A valine lodged in a helical stretch, with an aspartate as its next-door neighbor, marks this site on glycine cleavage system protein H from Bombilactobacillus. Around it lie other nonpolar side chains, a short strand and an acidic loop. An 88-residue helical minibinder was mutated against this surface, each variant being made from the best design so far and compared with it. All structures and binding effects described here came from computed models of the complex, not from measurement.

Target sequence: MADKTEEQYFWQEKLDNQHIRLGLNSAGQDEVGEVSFVDFPDDLKEVQAGDPIVSVEGAKSVTELESPIAGHVAKVNVDLLDHPEKINNDNHNDNWVIELY

Starting binder: NLPLSKKEKKELEKEMAIAIGFPEVVEMFEEMTGEPPSEDEKEEILKMMQEHSNRFLYLYKNLDNPVQAEMMEELMISVIEKVLEAFQ

Here is the predicted structure of the unmutated complex.
Amino acid sequence: MADKTEEQYFWQEKLDNQHIRLGLNSAGQDEVGEVSFVDFPDDLKEVQAGDPIVSVEGAKSVTELESPIAGHVAKVNVDLLDHPEKINNDNHNDNWVIELY
Amino acid sequence: NLPLSKKEKKELEKEMAIAIGFPEVVEMFEEMTGEPPSEDEKEEILKMMQEHSNRFLYLYKNLDNPVQAEMMEELMISVIEKVLEAFQ
């Protein structure tokens, strides 16, 4: 549980407005593999470290990924719901998951 | 006697979210442009909402949350802008 939520699977990027974006780094992308489906928990408003923030279905398995940090939810990358393959993209503007503040 | 599959339930929910959201997009179109959409523009709005059906469903299910409500408004604006671009 804690190992799946650790920073080892997520990049963190501080935006100009001081929000923090989280997305899968290469290790997280390797963990989930080729992705066919992405989902987000309902009613995301505030998260603690260890709270689920995204579920990913791929060739390997269904993986529930947990936040490495606490924060208030500014938005989630809903584009992944219709274009789940972008989560494995190299571009942080495409592969981000959640933005916290 | 057979319950709907998980996929069939999700497809029905997407259809419902789009049906409920469509009048809202039409109203917003009129607010943004000063005119209601034509029948051809309405058809394109519906098509684009169907193309974004997973994100419309997620946001519709979470409208009581102001974070998701703001994202829904942004999505509706995005649909309208693409429709206007398509019809020049």
């Amino acid at each position: 549980m804690a190992d799946k939520t650790e920073e080892q699977y997520f990049w963190q990027e501080k935006l100009d407005n001081q929000h923090i974006r989280l997305g899968l780094n290469s290790a997280g992308q390797d963990e989930v593999g080729e992705v066919s489906f992405v989902d987000f928990p309902d009613d995301l408003k505030e998260v603690q470290a260890g709270d689920p923030i995204v579920s990913v279905e791929g060739a390997k398995s269904v993986t529930e990924l947990e936040s490495p940090i606490a924060g208030h939810v500014a938005k989630v990358n809903v584009d992944l719901l219709d274009h789940p393959e972008k989560i494995n993209n190299d571009n942080h503007n495409d592969n981000w998951v959640i933005e916290l503040y | 006697n057979l319950p709907l599959s998980k996929k069939e339930k999700k497809e029905l929910e997407k259809e419902m979210a789009i049906a409920i959201g469509f009048p809202e997009v039409v109203e917003m179109f009129e607010e943004m442009t000063g005119e209601p959409p034509s029948e051809d523009e309405k058809e394109e709005i519906l098509k684009m909402m169907q193309e974004h059906s997973n994100r419309f469903l997620y946001l519709y299910k979470n409208l009581d949350n102001p974070v998701q409500a703001e994202m829904m408004e942004e999505l509706m604006i995005s649909v309208i802008e693409k429709v206007l671009e398509a019809f020049q």

In the starting model, the binder's second helix lay across the target's Val78, touching it with Arg55, Tyr58 and Leu59. Tyr58 also packed against the target's Phe40, Val76 and Leu81 and hydrogen-bonded to the backbone of Pro41, while binder Asn54 engaged Leu81 and Asp82. The binder's Asn62, Asn65 and Gln68 made hydrogen bonds along the target loop from Asp42 to Leu44. From its third helix, Val67 and Met71 rested on the target strand running from Val73 to Val76.

The first variant, L59R, was predicted to bind far more weakly than the starting design. Leu59, on the binder's second helix, had packed against the target's Val78, and with arginine there no reliable complex emerged. A long, charged side chain is probably a poor partner for the valine's methyl groups.

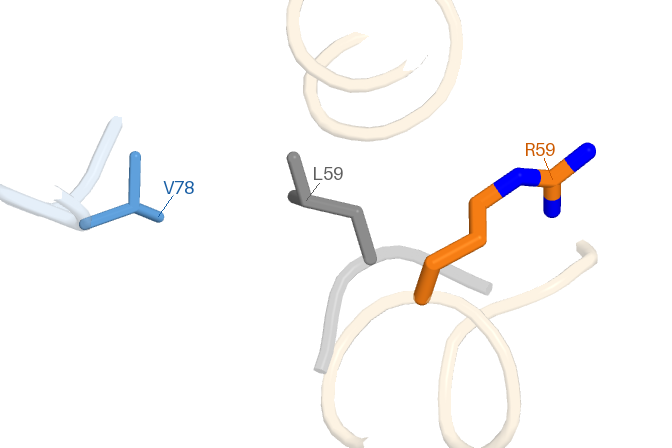
L59R near the target's Val78, with the old side chain in gray, the new one in orange and target residues in blue. Throughout, dashed lines are the polar contacts of just the one model drawn; a bond that most other predictions lack is treated as absent in the text.

With M71D, on the binder's third helix, predicted binding was sharply reduced. The methionine had lain against the target's Lys75 and Val76, whereas the aspartate variant could not be placed with confidence. A nearby lysine might seem to invite an acid, but aspartate may be too short to reach along the strand, and its charge is costly to shield from water.

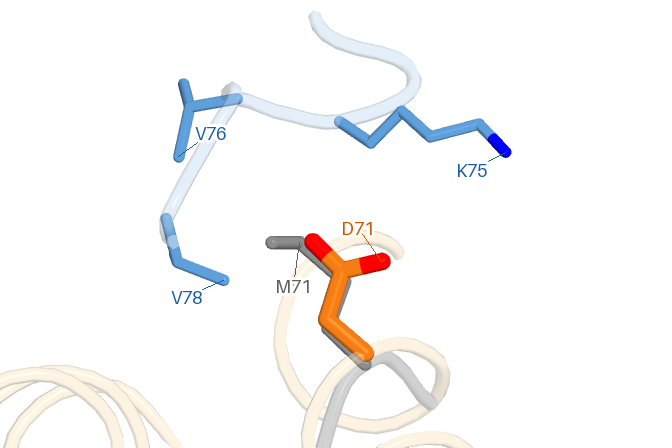
M71D, with the variant laid onto the earlier design's pose, beside the target's Lys75, Val76 and Val78.

R55N was predicted to bind worse. The binder's Arg55 had packed against Val78, Asp79 and Asp82 on the target, forming salt bridges to the aspartates and a backbone hydrogen bond with Asp82. Asparagine left the pose uncertain. It gives up both charge and length, and this variant alone could not say which mattered.

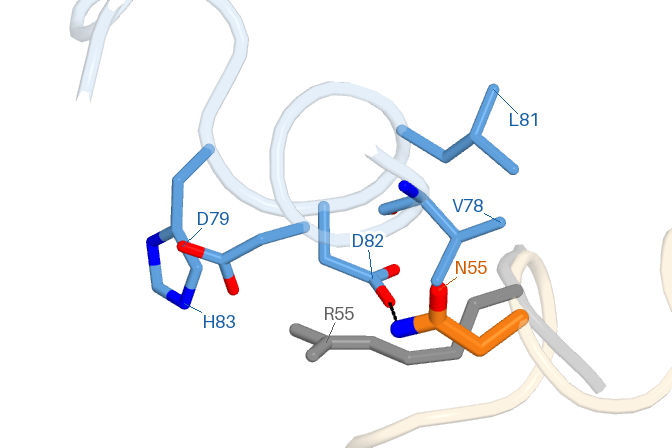
R55N with the target's Val78, Asp79, Leu81, Asp82 and His83.

Predicted binding fell steeply with L59D. The binder leucine's contact with the target's Val78 gave way to a model with no dependable placement. An acid evidently served no better than a base here, which suggested that the common problem was putting charge against a nonpolar side chain.

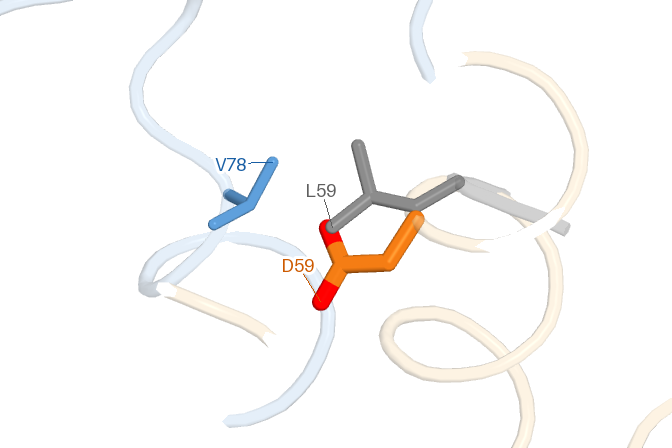
L59D beside the target's Val78.

The Q68D variant was predicted to bind much worse. Gln68, on the binder's third helix, had hydrogen-bonded to the backbone of the target's Leu44, and the mutant found no convincing pose. Aspartate is shorter, has no side-chain donor and would bring negative charge toward the target's Asp43, any of which could have contributed. The starting binder remained the best design so far.

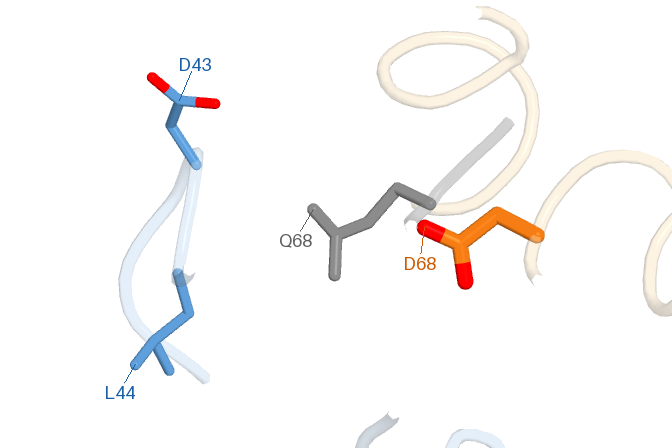
Q68D next to the target's Asp43 and Leu44.

R55Q was predicted to bind far more tightly and became the best design so far. The binder's Gln55 kept the arginine's packing against the target's Val78, Asp79 and Asp82, along with the backbone hydrogen bond to Asp82. The salt bridges were gone, and the amide hydrogen-bonded to Asp82 instead. Elsewhere, binder Asn54 now packed on Asp82, and binder Asn65 on the target's Lys45.

Positive charge was therefore dispensable, even facing these acids. Exposed salt bridges often earn little once the cost of displacing water is paid. Glutamine, a methylene longer than asparagine, may have had just the reach needed to pack and hydrogen-bond at once.

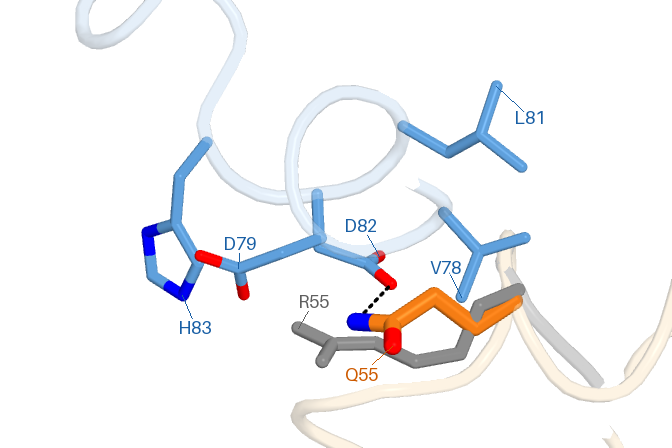
R55Q among the target's Val78, Asp79, Leu81, Asp82 and His83.

On this new background, L59Q greatly reduced predicted binding. Where the binder's leucine had packed on the target's Val78, glutamine only grazed it. Binder Met71 picked up contact with that valine and Asn62 gained contacts with the target's Asp42 and Asp43, while Asn54 lost its packing on Asp82. Since even a neutral polar residue fared badly, position 59 appeared to need nonpolar bulk, beyond a mere absence of charge.

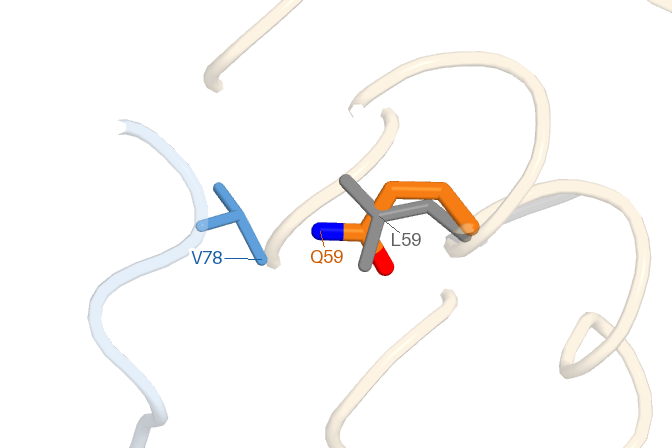
L59Q alongside the target's Val78.

E74D left predicted binding essentially unchanged, and the R55Q design was retained. Glu74, on the binder's third helix, had only brushed the target's Lys75, and the shorter aspartate made no consistent contact. Losing so marginal an interaction while keeping the charge apparently cost little.

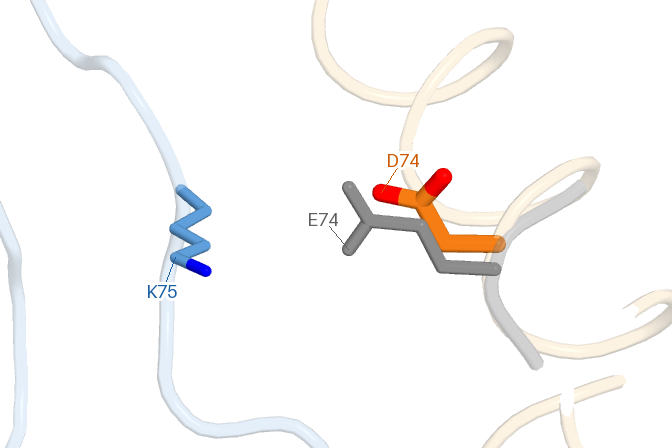
E74D near the target's Lys75.

Q55H was predicted to bind far worse. The binder's glutamine had fitted against the target's Val78, Asp79 and Asp82, but histidine yielded no trustworthy complex. Although an imidazole can donate a hydrogen bond, its rigid ring probably could not follow the path of the flexible glutamine.

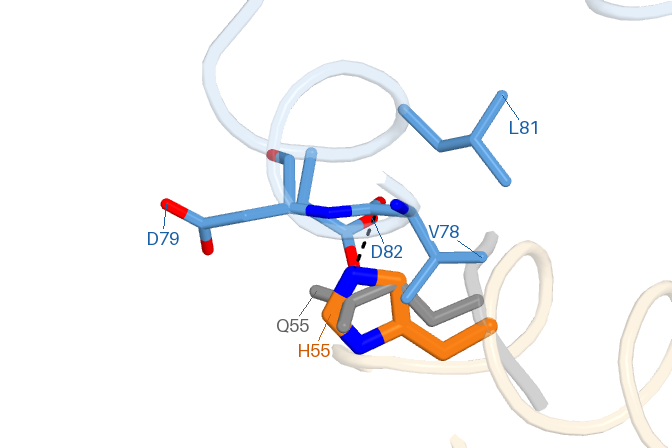
Q55H with the target's Val78, Asp79, Leu81 and Asp82.

For E74K, predicted binding was reduced. The lysine made no lasting target contact in place of the glutamate's glancing one with Lys75, and binder Asn62 actually gained a hydrogen bond to the backbone of the target's Asp43. These contacts did not explain the decline. Repulsion from Lys75 was one possibility, consistent with the tolerance of aspartate.

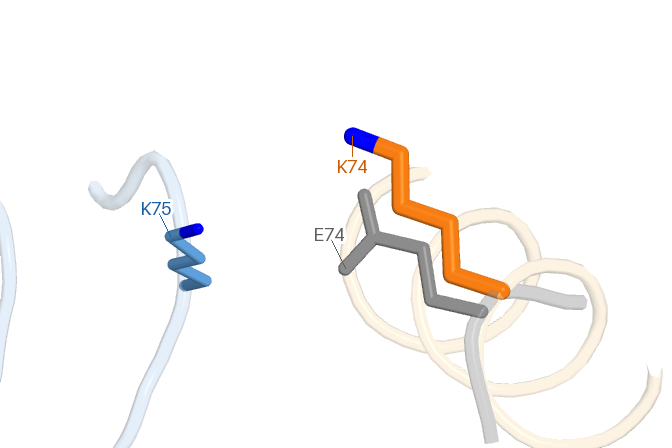
E74K beside the target's Lys75.

N54M made no appreciable difference to predicted binding and was not carried forward. On the binder's second helix, methionine preserved the asparagine's packing against the target's Leu81 and Asp82, and the backbone hydrogen bond with Asp82. It lost the side-chain hydrogen bonds to Asp82 and to the backbone of Leu81. Either those bonds were worth little, or a more nonpolar contact with the leucine made up for them.

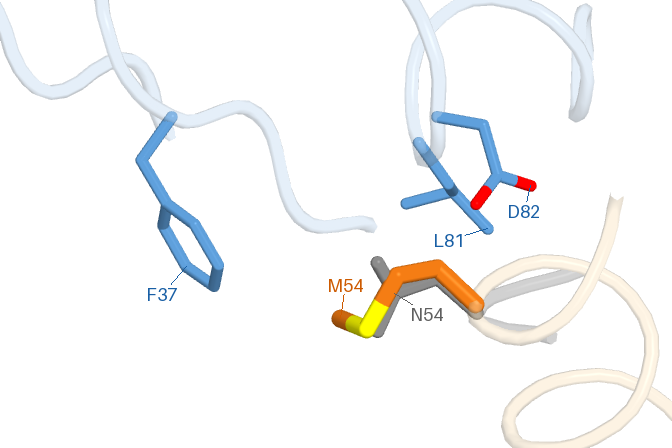
N54M with the target's Phe37, Leu81 and Asp82.

N65D was predicted to bind much more weakly. From the loop between the binder's second and third helices, Asn65 had hydrogen-bonded to the target's Asp43 and the backbone of Leu44, and packed on Lys45. Aspartate held none of these contacts steadily. The disturbance also spread: binder Tyr58 lost its bond to the target's Pro41, Leu59 left Val78, and Met71 shifted from Val76 to Val78. Because the two side chains are nearly identical in shape, the likely cause was replacing a donor with a negative charge facing Asp43.

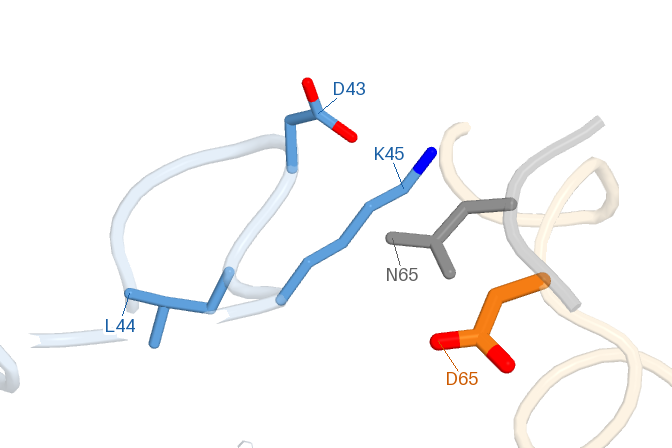
N65D by the target's Asp43, Leu44 and Lys45.

Q55F brought a large drop in predicted binding. In place of the binder glutamine's packing and its hydrogen bonding to the target's Asp82, there was no well-defined pose. A phenyl ring might suit the target's Val78, but it offers the flanking aspartates no polar partner and may simply have been too broad.

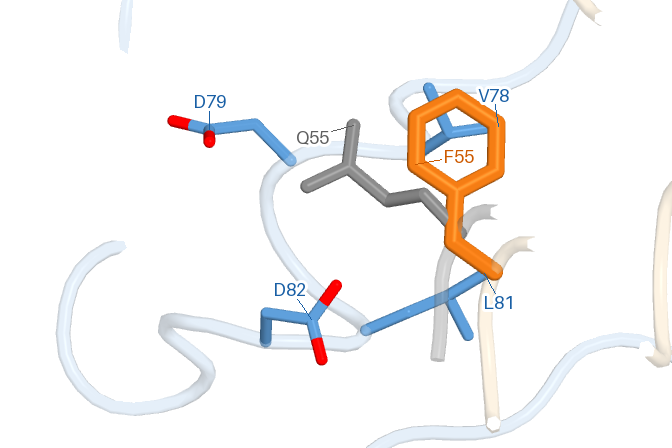
Q55F with the target's Val78, Asp79, Leu81 and Asp82.

With S53E, predicted binding stayed about the same, so the serine was kept. Both side chains, on the binder's second helix, made only fleeting contact with the target's Asp82. The position seemed peripheral enough to accept an acid, even near an acidic patch.

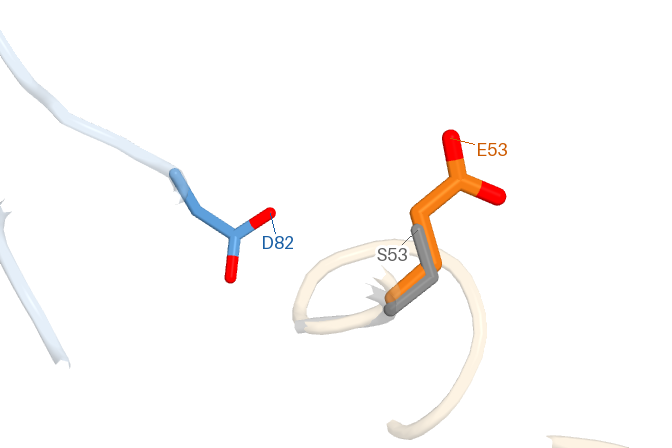
S53E near the target's Asp82.

The N65F variant was predicted to bind considerably worse. Phenylalanine still packed on the target's Lys45, and binder Met71 gained contact with Val78, but the asparagine's hydrogen bonds to the target's Asp43 and Leu44 disappeared. Taken with N65D, this suggested that the binder's loop depended on those bonds and that packing alone could not replace them.

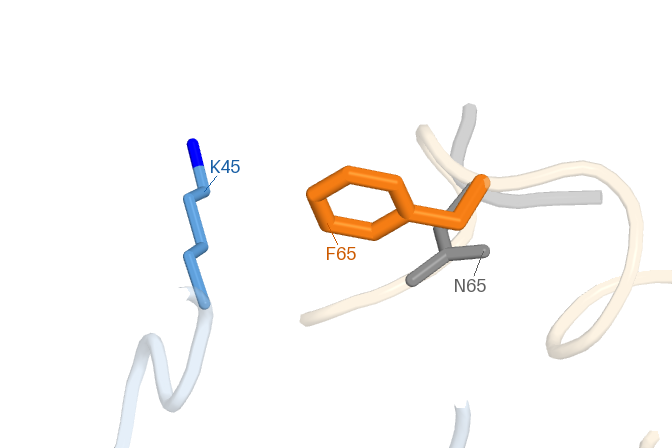
N65F beside the target's Lys45, with the old binder laid onto the new pose.

Q55Y strongly reduced predicted binding. The binder glutamine's contacts with the target's Val78, Asp79 and Asp82 again gave way to an unresolved pose, despite tyrosine's hydroxyl. Histidine, phenylalanine and tyrosine differ in polarity but share a flat, rigid ring, so shape was the most plausible common obstacle.

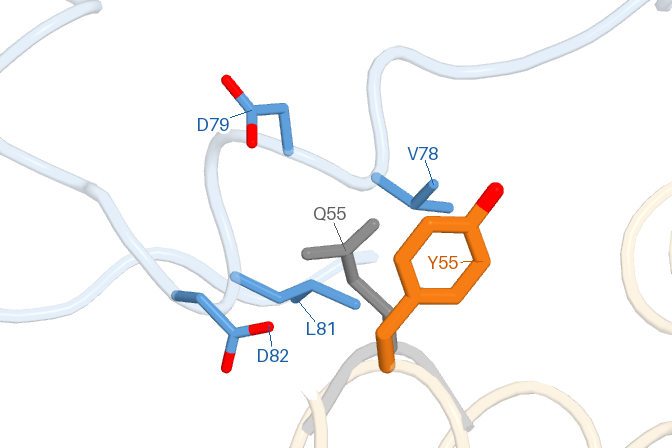
Q55Y with the target's Val78, Asp79, Leu81 and Asp82.

M71Q greatly improved predicted binding and was kept. Like methionine, the binder's Gln71 packed on the target's Lys75, but it exchanged the packing on Val76 for a hydrogen bond to that residue's backbone. Binder Asn62 gained packing and a hydrogen bond with the target's Asp42, plus a bond to the backbone of Asp43, while Asn65 lost its packing on Lys45. Glutamine retains much of methionine's reach and adds a neutral amide suited to an exposed strand backbone, which could explain its contrast with the short, charged aspartate.

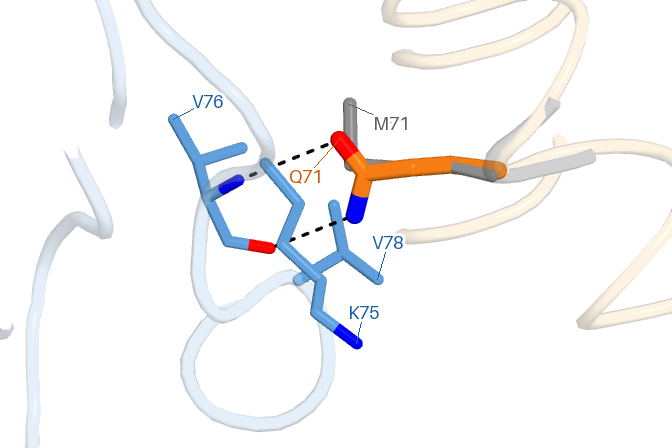
M71Q with the target's Lys75, Val76 and Val78.

The best design overall was R55Q/M71Q. It was predicted to bind far better than the starting binder, and its interface was modelled with confidence.

Final binder: NLPLSKKEKKELEKEMAIAIGFPEVVEMFEEMTGEPPSEDEKEEILKMMQEHSNQFLYLYKNLDNPVQAEQMEELMISVIEKVLEAFQ

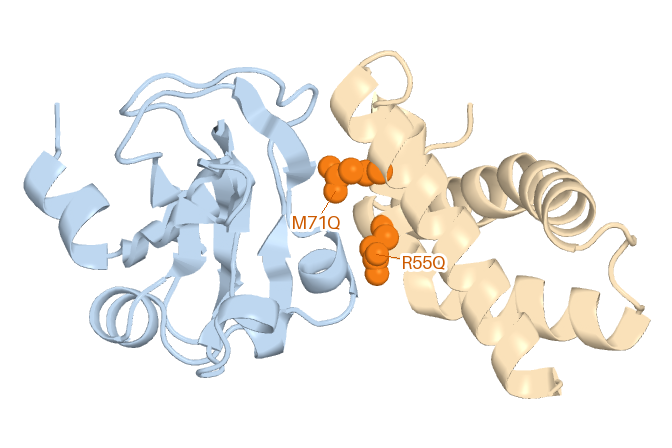
The final complex, with the target in pale blue, the binder in pale orange and the mutated side chains, Gln55 and Gln71, as orange spheres.

For this target, the predictions favored a small nonpolar center ringed by neutral amides. At the center, binder Leu59 covered the target's Val78, and every polar or charged replacement tried reduced predicted binding. Binder Tyr58 packed on the target's Phe40, Val78 and Leu81, and Val67 on Val73, though neither was varied. Around them, the models preferred glutamine at binder position 55 to meet the target's Asp82, glutamine at 71 to reach the Val76 backbone, and asparagine at 65 to bond with Asp43 and Leu44. Binder Asn62 also engaged the acidic loop but went untested.

There was more latitude at the margins of the binder, where position 53 accepted glutamate, 54 methionine and 74 aspartate. The predictions argued against rings or a short asparagine at 55, phenylalanine at 65, lysine at 74, and aspartate at 59, 65, 68 or 71. Acidic as the site was, they favored well-placed, uncharged hydrogen-bonding groups over the salt bridges the design began with.